# Interface mutations in a minibinder against an HTH hxlR-type protein

The target was an HTH hxlR-type domain-containing protein from Alphaproteobacteria.

Target sequence: MTSTWGVLTLIALKSGTLRFSELRRKVNGVSERMLTQTLQQLEGDRLLTRRSYPVVPPHVEYTLTDLGHEAAAHVECLANWVEDHMPQLAAMPEQA

Starting binder sequence: SDDDEDEVRRLLRELEEFERELKELMKRSGDRFDEETRIEFRIALRLLKRAIRFVKRLMRKGFSASFIKNFIRALLILVEIALALFEALARRRS

Folding the sequences together gives this model.
Amino acid sequence: MTSTWGVLTLIALKSGTLRFSELRRKVNGVSERMLTQTLQQLEGDRLLTRRSYPVVPPHVEYTLTDLGHEAAAHVECLANWVEDHMPQLAAMPEQA
Amino acid sequence: SDDDEDEVRRLLRELEEFERELKELMKRSGDRFDEETRIEFRIALRLLKRAIRFVKRLMRKGFSASFIKNFIRALLILVEIALALFEALARRRS
């Protein structure tokens, strides 16, 4: 099932490098399985990079590439525009 | 796959149609908006135009059709809401 998890994940990463658990919290409702699959797809598309640190305990971090930042910006800018104008839409009368 | 690429092209045409409809709505009904709303309308059109150019760049570079398809679907949801907002504003009386 293709979904919007990829776009939401890119938007969550605009703030900087995040670990898997931080992404899970920022992308509300995503399961671990879906987030893992989503991150693999985005890495394969070169929209983010994945880095494993050889430390104990081990951890993995995700960072947007320049292309990932560009993709996220296009969606977020339009989404922010819509959100800024939603109160005007909700206040309008609906007449048939 | 060929089906995914066909769907991307179909979705892109739909996105471009929304762009044309927004432009036409502004020509037809723009004077019913106050100046601040007209500015915001033009900003939304600019954002959509830039997003469409980005999609076309991804298609030319051969990026995953699966990602491009889902990216366009996210844009379509947002543009449909934007169009509904402006149509409602254009229908406002007095």
């Amino acid at each position: 099932m293709t979904s919007t998890w990829g776009v939401l994940t890119l938007i969550a990463l605009k703030s900087g490098t995040l670990r898997f658990s931080e992404l899970r919290r920022k992308v509300n409702g995503v399961s671990e399985r879906m987030l893992t699959q989503t991150l693999q797809q985005l890495e394969g598309d070169r929209l983010l990079t994945r880095r494993s640190y050889p430390v104990v305990p081990p951890h993995v971090e995700y960072t947007l590439t320049d292309l990932g930042h560009e993709a996220a910006a296009h969606v977020e800018c339009l989404a922010n525009w819509v959100e800024d104008h939603m109160p005007q839409l909700a206040a309008m009368p609906e007449q048939a | 796959s060929d089906d995914d690429e066909d769907e991307v092209r179909r979705l892109l045409r739909e996105l471009e149609e929304f762009e044309r409809e927004l432009k036409e709505l502004m020509k037809r009904s723009g004077d019913r908006f106050d100046e601040e709303t007209r500015i915001e309308f033009r900003i939304a059109l600019r954002l959509l135009k830039r997003a469409i150019r980005f999609v076309k760049r991804l298609m030319r570079k051969g990026f995953s059709a699966s990602f491009i398809k889902n990216f366009i679907r996210a844009l379509l949801i947002l543009v449909e809401i934007a169009l509904a907002l402006f149509e409602a504003l254009a229908r406002r009386r007095s």

All structures and binding outcomes described here were predicted computationally, and none was measured experimentally.

## Trial 1. F71→I + L85→E

Both mutations lay in binder helix 3, where F71 rested against target A71 and V75, and L85 against target H85 and L89. The pair produced a large predicted loss, and the starting design remained the baseline. The variant could not be placed reliably on the target. A smaller side chain at 71, a charge beside target L89, or both may have been responsible.

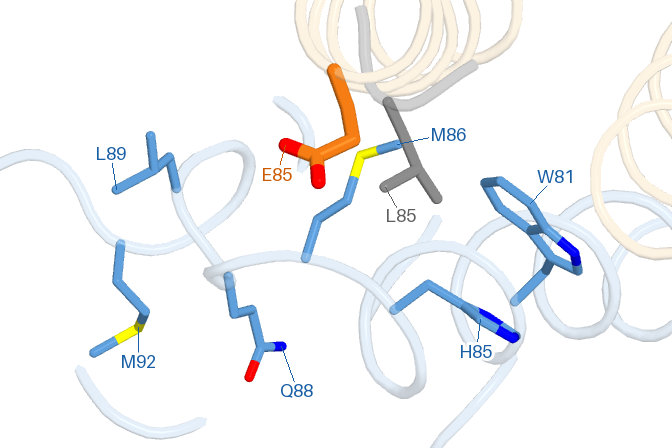
Binder L85→E near target W81, H85 and L89, with the old side chain in gray, the new one in orange and target residues in blue. Dashes in these pictures mark polar contacts in a single prediction; the text goes by what most predictions agree on, which may be fewer bonds.

## Trial 2. L47→F + N70→Y

Binder L47, in helix 2, touched target C77 and L78, while N70, in helix 3, touched target S3. These mutations were predicted to weaken binding and were discarded. No dependable binding mode emerged. Either aromatic ring might have crowded its site, but their effects could not be separated.

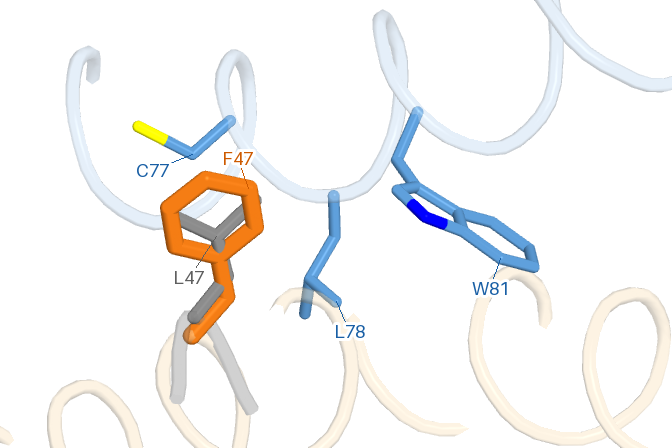
Binder L47→F beside target C77, L78 and W81.

## Trial 3. A51→V + I81→N

In the baseline, A51 of helix 2 faced target H74, and I81 of helix 3 met target V82. Predicted affinity decreased sharply, so neither mutation was kept. The modelled complex was too uncertain to assign contacts. Valine may have been too bulky against the histidine, or the short, polar asparagine may have covered target V82 poorly.

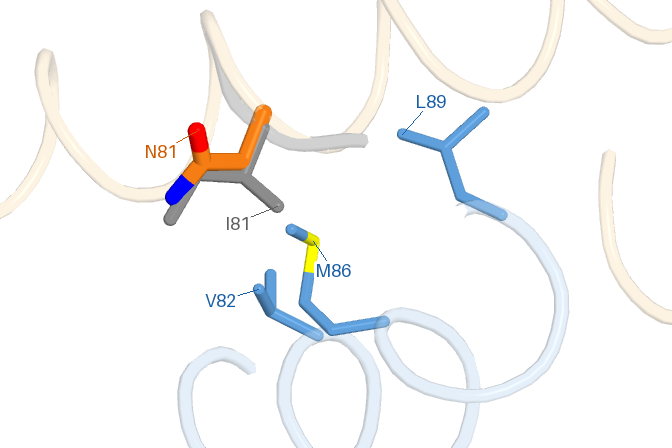
Binder I81→N with target V82, M86 and L89.

## Trial 4. I81→Q + L85→I

Along binder helix 3, I81 contacted target V82, and L85 contacted target H85 and L89. The double mutation gave a predicted gain and became the baseline. Binder Q81 reached target M86 as well as V82, while I85 added target W81 and V82 to the leucine's contacts. The branching of isoleucine probably suited this hydrophobic patch, and glutamine can pack through its methylene groups, although neither mutation was tested alone.

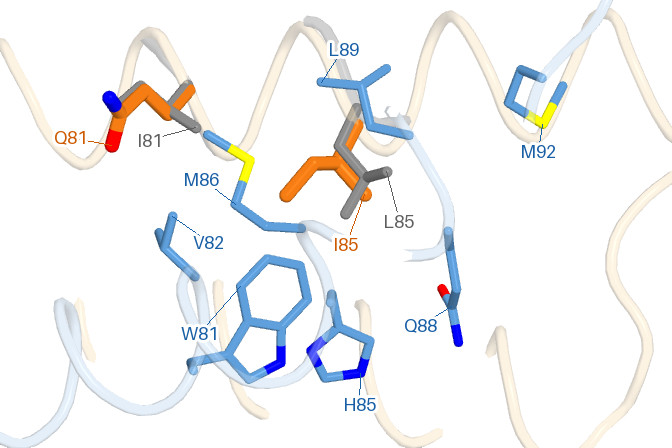
Binder I81→Q + L85→I among target W81, V82, H85, M86 and L89.

## Trial 5. A44→W + R92→Q

Binder A44, in helix 2, sat against target W81, and R92, in helix 3, against target M92. The combination was predicted to be neutral and was not adopted. W44 touched target L78, W81 and V82 and hydrogen-bonded to the L78 backbone, while Q92 stayed on target M92. Binder L48 also gained a contact, but binder E40 and L75 lost some, suggesting that the large ring merely traded one set of interactions for another.

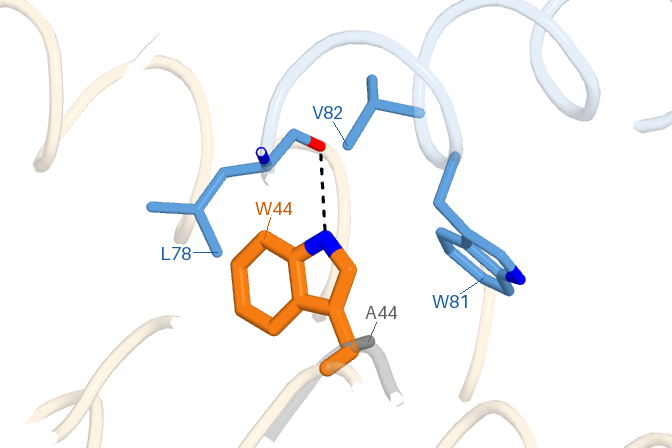
Binder A44→W beside target L78, W81 and V82.

## Trial 6. I85→M

The baseline's I85, in helix 3, lay among target W81, V82, H85 and L89. Methionine was inferior by the score, and isoleucine stayed. The new side chain lost target V82 but kept the other partners. Hydrophobicity alone thus seemed insufficient, with the compact, branched residue probably fitting better than a flexible one.

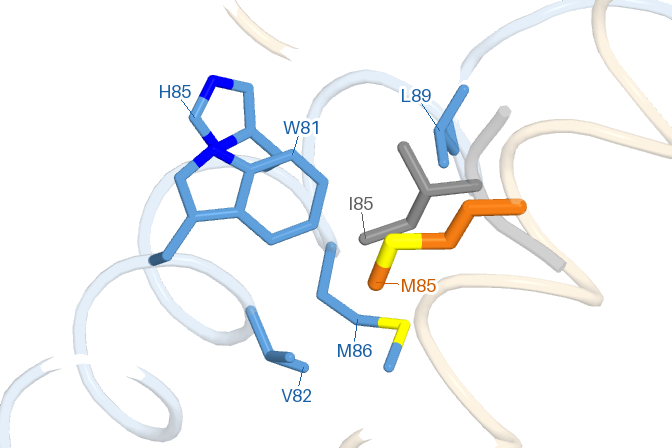
Binder I85→M with target W81, V82, H85 and L89.

## Trial 7. N70→E

Binder N70, in helix 3, touched target S3 and hydrogen-bonded to its backbone. Predicted affinity increased with glutamate, which was carried forward. Binder E70 lay against target S3, T4 and G6 and formed hydrogen bonds to the backbone of W5 and G6. The first turn of a helix exposes unpaired amide groups, so the carboxylate probably capped the start of this target helix.

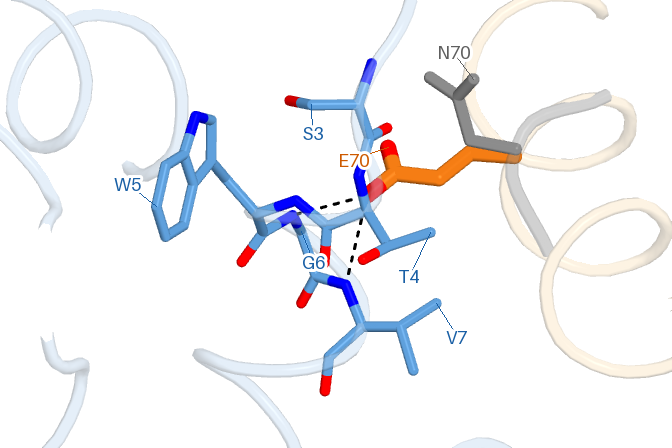
Binder N70→E beside target S3, T4, W5, G6 and V7.

## Trial 8. F54→Y + F67→P

F54 in binder helix 2 covered target L67, E70, A71 and H74, and F67 in helix 3 met target L10, L42 and L47. The mutations were predicted to be strongly deleterious, leaving the baseline unchanged. No trustworthy pose was obtained. Proline removed a large hydrophobic group and could have distorted helix 3, but a penalty from the tyrosine hydroxyl could not be excluded.

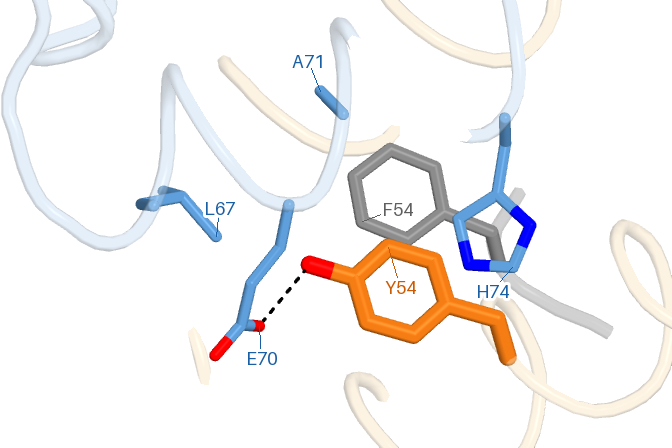
Binder F54→Y with target L67, E70, A71 and H74.

## Trial 9. F71→L + A82→I

Within binder helix 3, F71 contacted target A71 and V75, and A82 contacted target W81. Predicted affinity was essentially unchanged, and the baseline was retained. L71 only grazed target V7, A71 and V75, whereas I82 engaged target W81 and V82, and binder F67 reached target A71. The added packing may have offset a looser fit at 71.

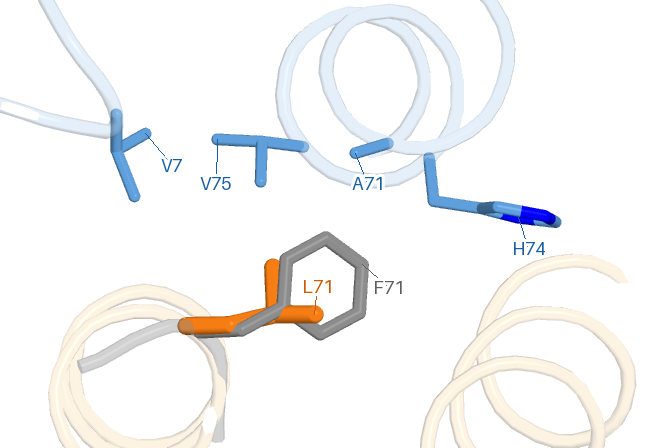
Binder F71→L near target V7, A71, H74 and V75.

## Trial 10. I85→R

Arginine replaced the helix 3 isoleucine that contacted target W81, V82, H85 and L89. The result was a predicted loss, and the mutation was dropped. Binder R85 kept target H85 and L89 and hydrogen-bonded to Q88, but no longer reached W81 or V82. The polar bond apparently did not repay the lost hydrophobic packing.

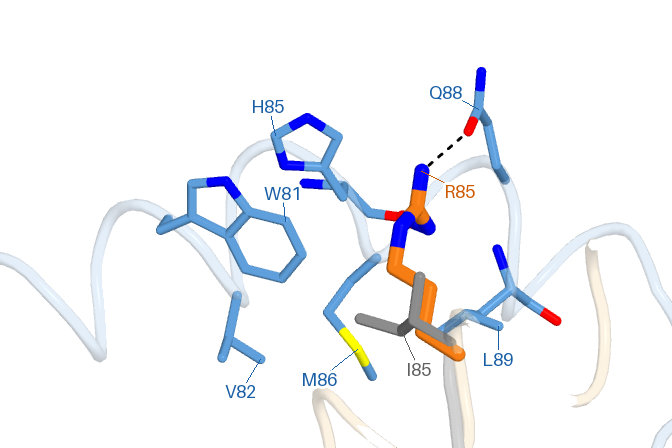
Binder I85→R among target W81, V82, H85, Q88 and L89.

## Trial 11. L47→E + R93→N

Binder L47, in helix 2, leaned on target C77 and L78, whereas R93, at the end of helix 3, had no persistent partner. Together the mutations were predicted to weaken binding and were not retained. E47 touched only target C77, and N93 likewise formed no lasting contact. A carboxylate at a hydrophobic site was the likelier cause, although it was not isolated.

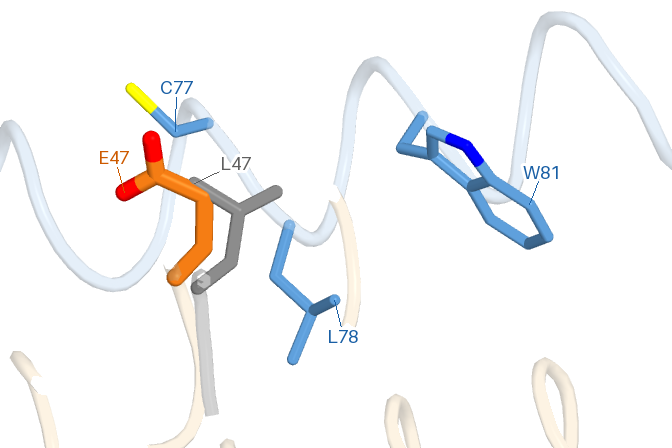
Binder L47→E beside target C77, L78 and W81.

## Trial 12. R57→N

R57 in binder helix 2 formed a salt bridge with target E70. Its replacement was predicted to be neutral, and the baseline stood. N57 made no stable contact, and binder L47 also lost touch with target L78. The salt bridge seemed to contribute little, as is common when water competes for the charges.

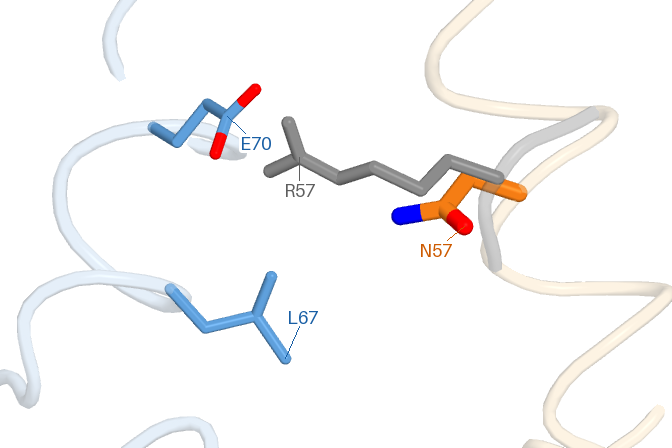
Binder R57→N near target L67 and E70.

## Trial 13. F71→V

This trial altered only the helix 3 phenylalanine that rested on target A71 and V75. A large predicted loss followed, so F71 was kept. V71 merely brushed target V7 and V75, and binder A74 lost target V7, although binder F67 gained target A71. Valine was probably too short to fill the site, consistent with the tolerance of the longer leucine alongside A82→I.

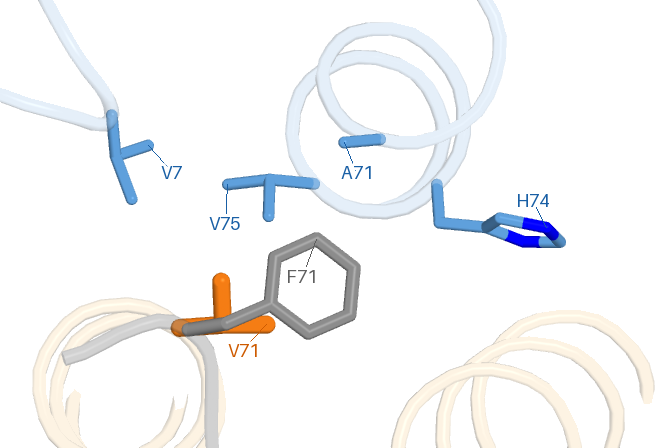
Binder F71→V with target V7, A71, H74 and V75.

## Trial 14. R92→E

Near the end of binder helix 3, R92 lay against target M92. The charge reversal gave neither a predicted gain nor a loss and was not adopted. E92 made only marginal contact with the methionine, suggesting that neither charge nor packing mattered much at this peripheral position.

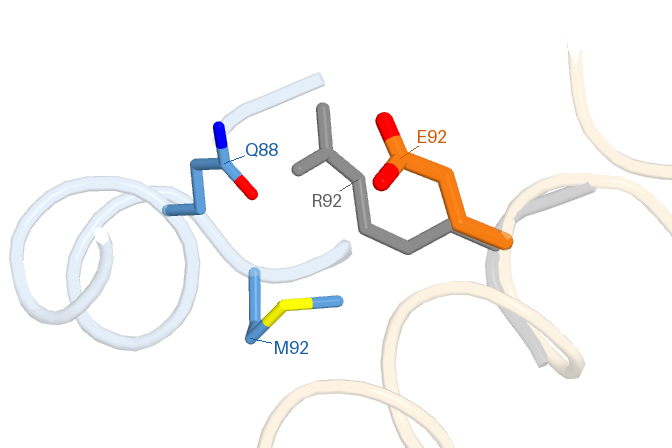
Binder R92→E near target Q88 and M92.

## Trial 15. F54→M + F71→A

Binder F54, in helix 2, spanned target L67, E70, A71 and H74, while F71, in helix 3, met target A71 and V75. The variant was far inferior by the score and was rejected. Its position on the target was uncertain. Given the valine result, alanine at 71 plausibly left a cavity, but the effect of methionine at 54 remained unknown.

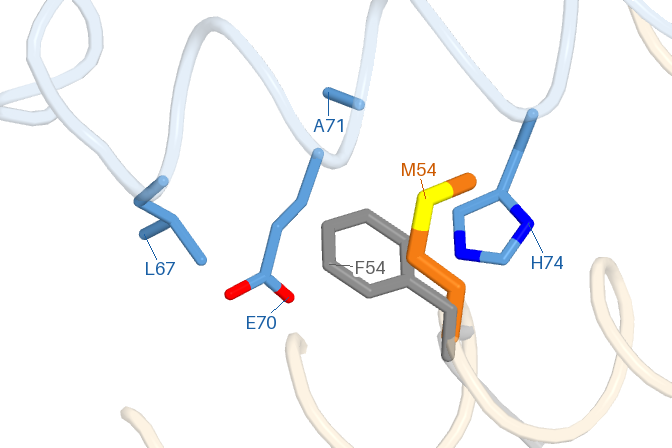
Binder F54→M, with the variant laid onto the earlier design's pose, beside target L67, E70, A71 and H74.

## Trial 16. E70→T + V79→F

In helix 3, binder E70 touched target S3, T4 and G6 and hydrogen-bonded to the W5 and G6 backbone, while V79 scarcely reached target L78. Predicted affinity decreased markedly, and the baseline was preserved. T70 retained only target S3. F79 settled against target L78, but binder L75 lost target V75. Removal of the proposed helix cap probably contributed, perhaps along with crowding by the new ring.

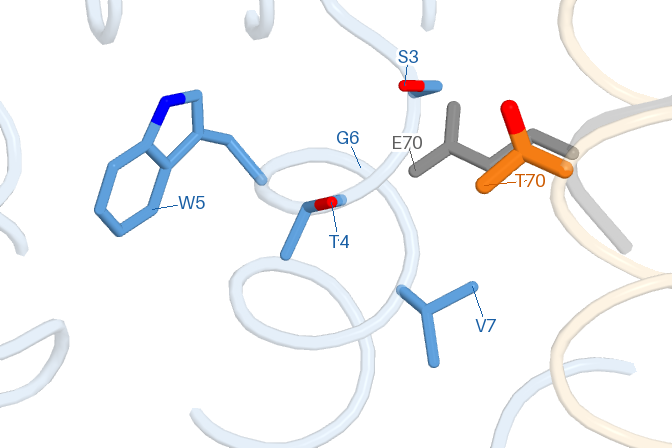
Binder E70→T beside target S3, T4, W5, G6 and V7.

## Trial 17. E21→Q + F63→T

Binder E21, in helix 1, had no lasting target contact, and F63, in the loop between helices 2 and 3, touched target D45 and L67. The pair was predicted to be beneficial and became the baseline. Q21 still lacked a partner, T63 kept target D45, and binder K61 now met target L67. A small polar residue may have suited the neighboring aspartate, but the contacts did not clearly explain the gain or exclude a role for Q21.

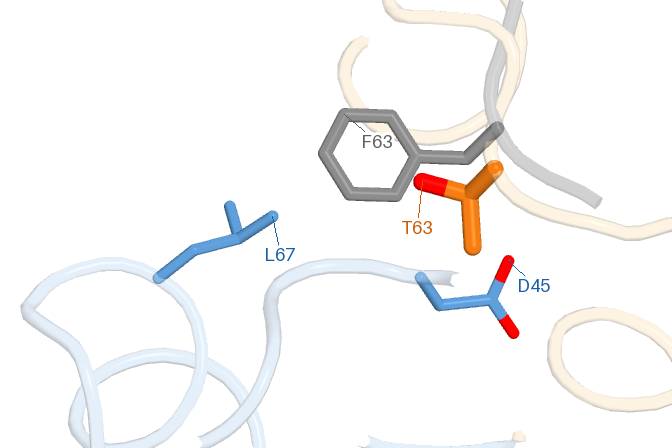
Binder F63→T with target D45 and L67.

## Trial 18. E40→V

Binder E40, in helix 2, hydrogen-bonded to target W81 through its backbone and to W81 and H85 through its side chain, and also rested against H85. Valine was predicted to be neutral and was not carried forward. V40 kept the backbone bond and lay against both rings. Binder F41 and R73 gained target W81 and T2, respectively, while I85 lost target V82. Nonpolar packing apparently substituted for the side-chain hydrogen bonds.

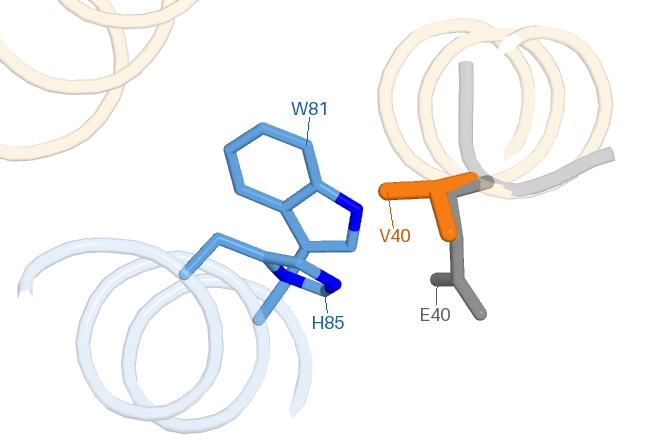
Binder E40→V beside target W81 and H85.

## Final design and predicted preferences of the target

The best design came from trial 17 and carried E21→Q + F63→T + N70→E + I81→Q + L85→I. It was far superior to the start by the score, and its interface was predicted with confidence.

Final binder sequence: SDDDEDEVRRLLRELEEFERQLKELMKRSGDRFDEETRIEFRIALRLLKRAIRFVKRLMRKGTSASFIKEFIRALLILVEQALAIFEALARRRS

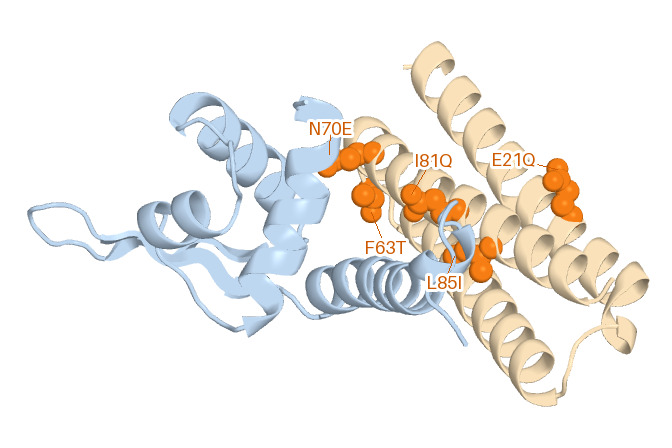
The final complex, with the target in pale blue, the binder in pale orange and side chains that differ from the start as orange spheres.

The predictions favored a largely hydrophobic face on binder helices 2 and 3. The clearest preferences were a large nonpolar residue at binder position 71, against target A71 and V75, and isoleucine over methionine or arginine at 85, against target W81, V82, H85 and L89. The best-supported polar feature was glutamate at binder position 70, which in the final model hydrogen-bonded to the backbone of target W5, G6 and V7.

Paired mutations gave less direct support for keeping binder L47, a small A51 and aromatic F54 and F67, and for adopting T63 and Q81. Binder positions 40, 57 and 92 tolerated the replacements tried, and extra bulk at 44 or 82 brought no net gain in the pairs tested. The predictions disfavored short side chains at binder position 71, charge at 85 and probably at 47, and, more tentatively, proline at 67 or loss of the carboxylate at 70.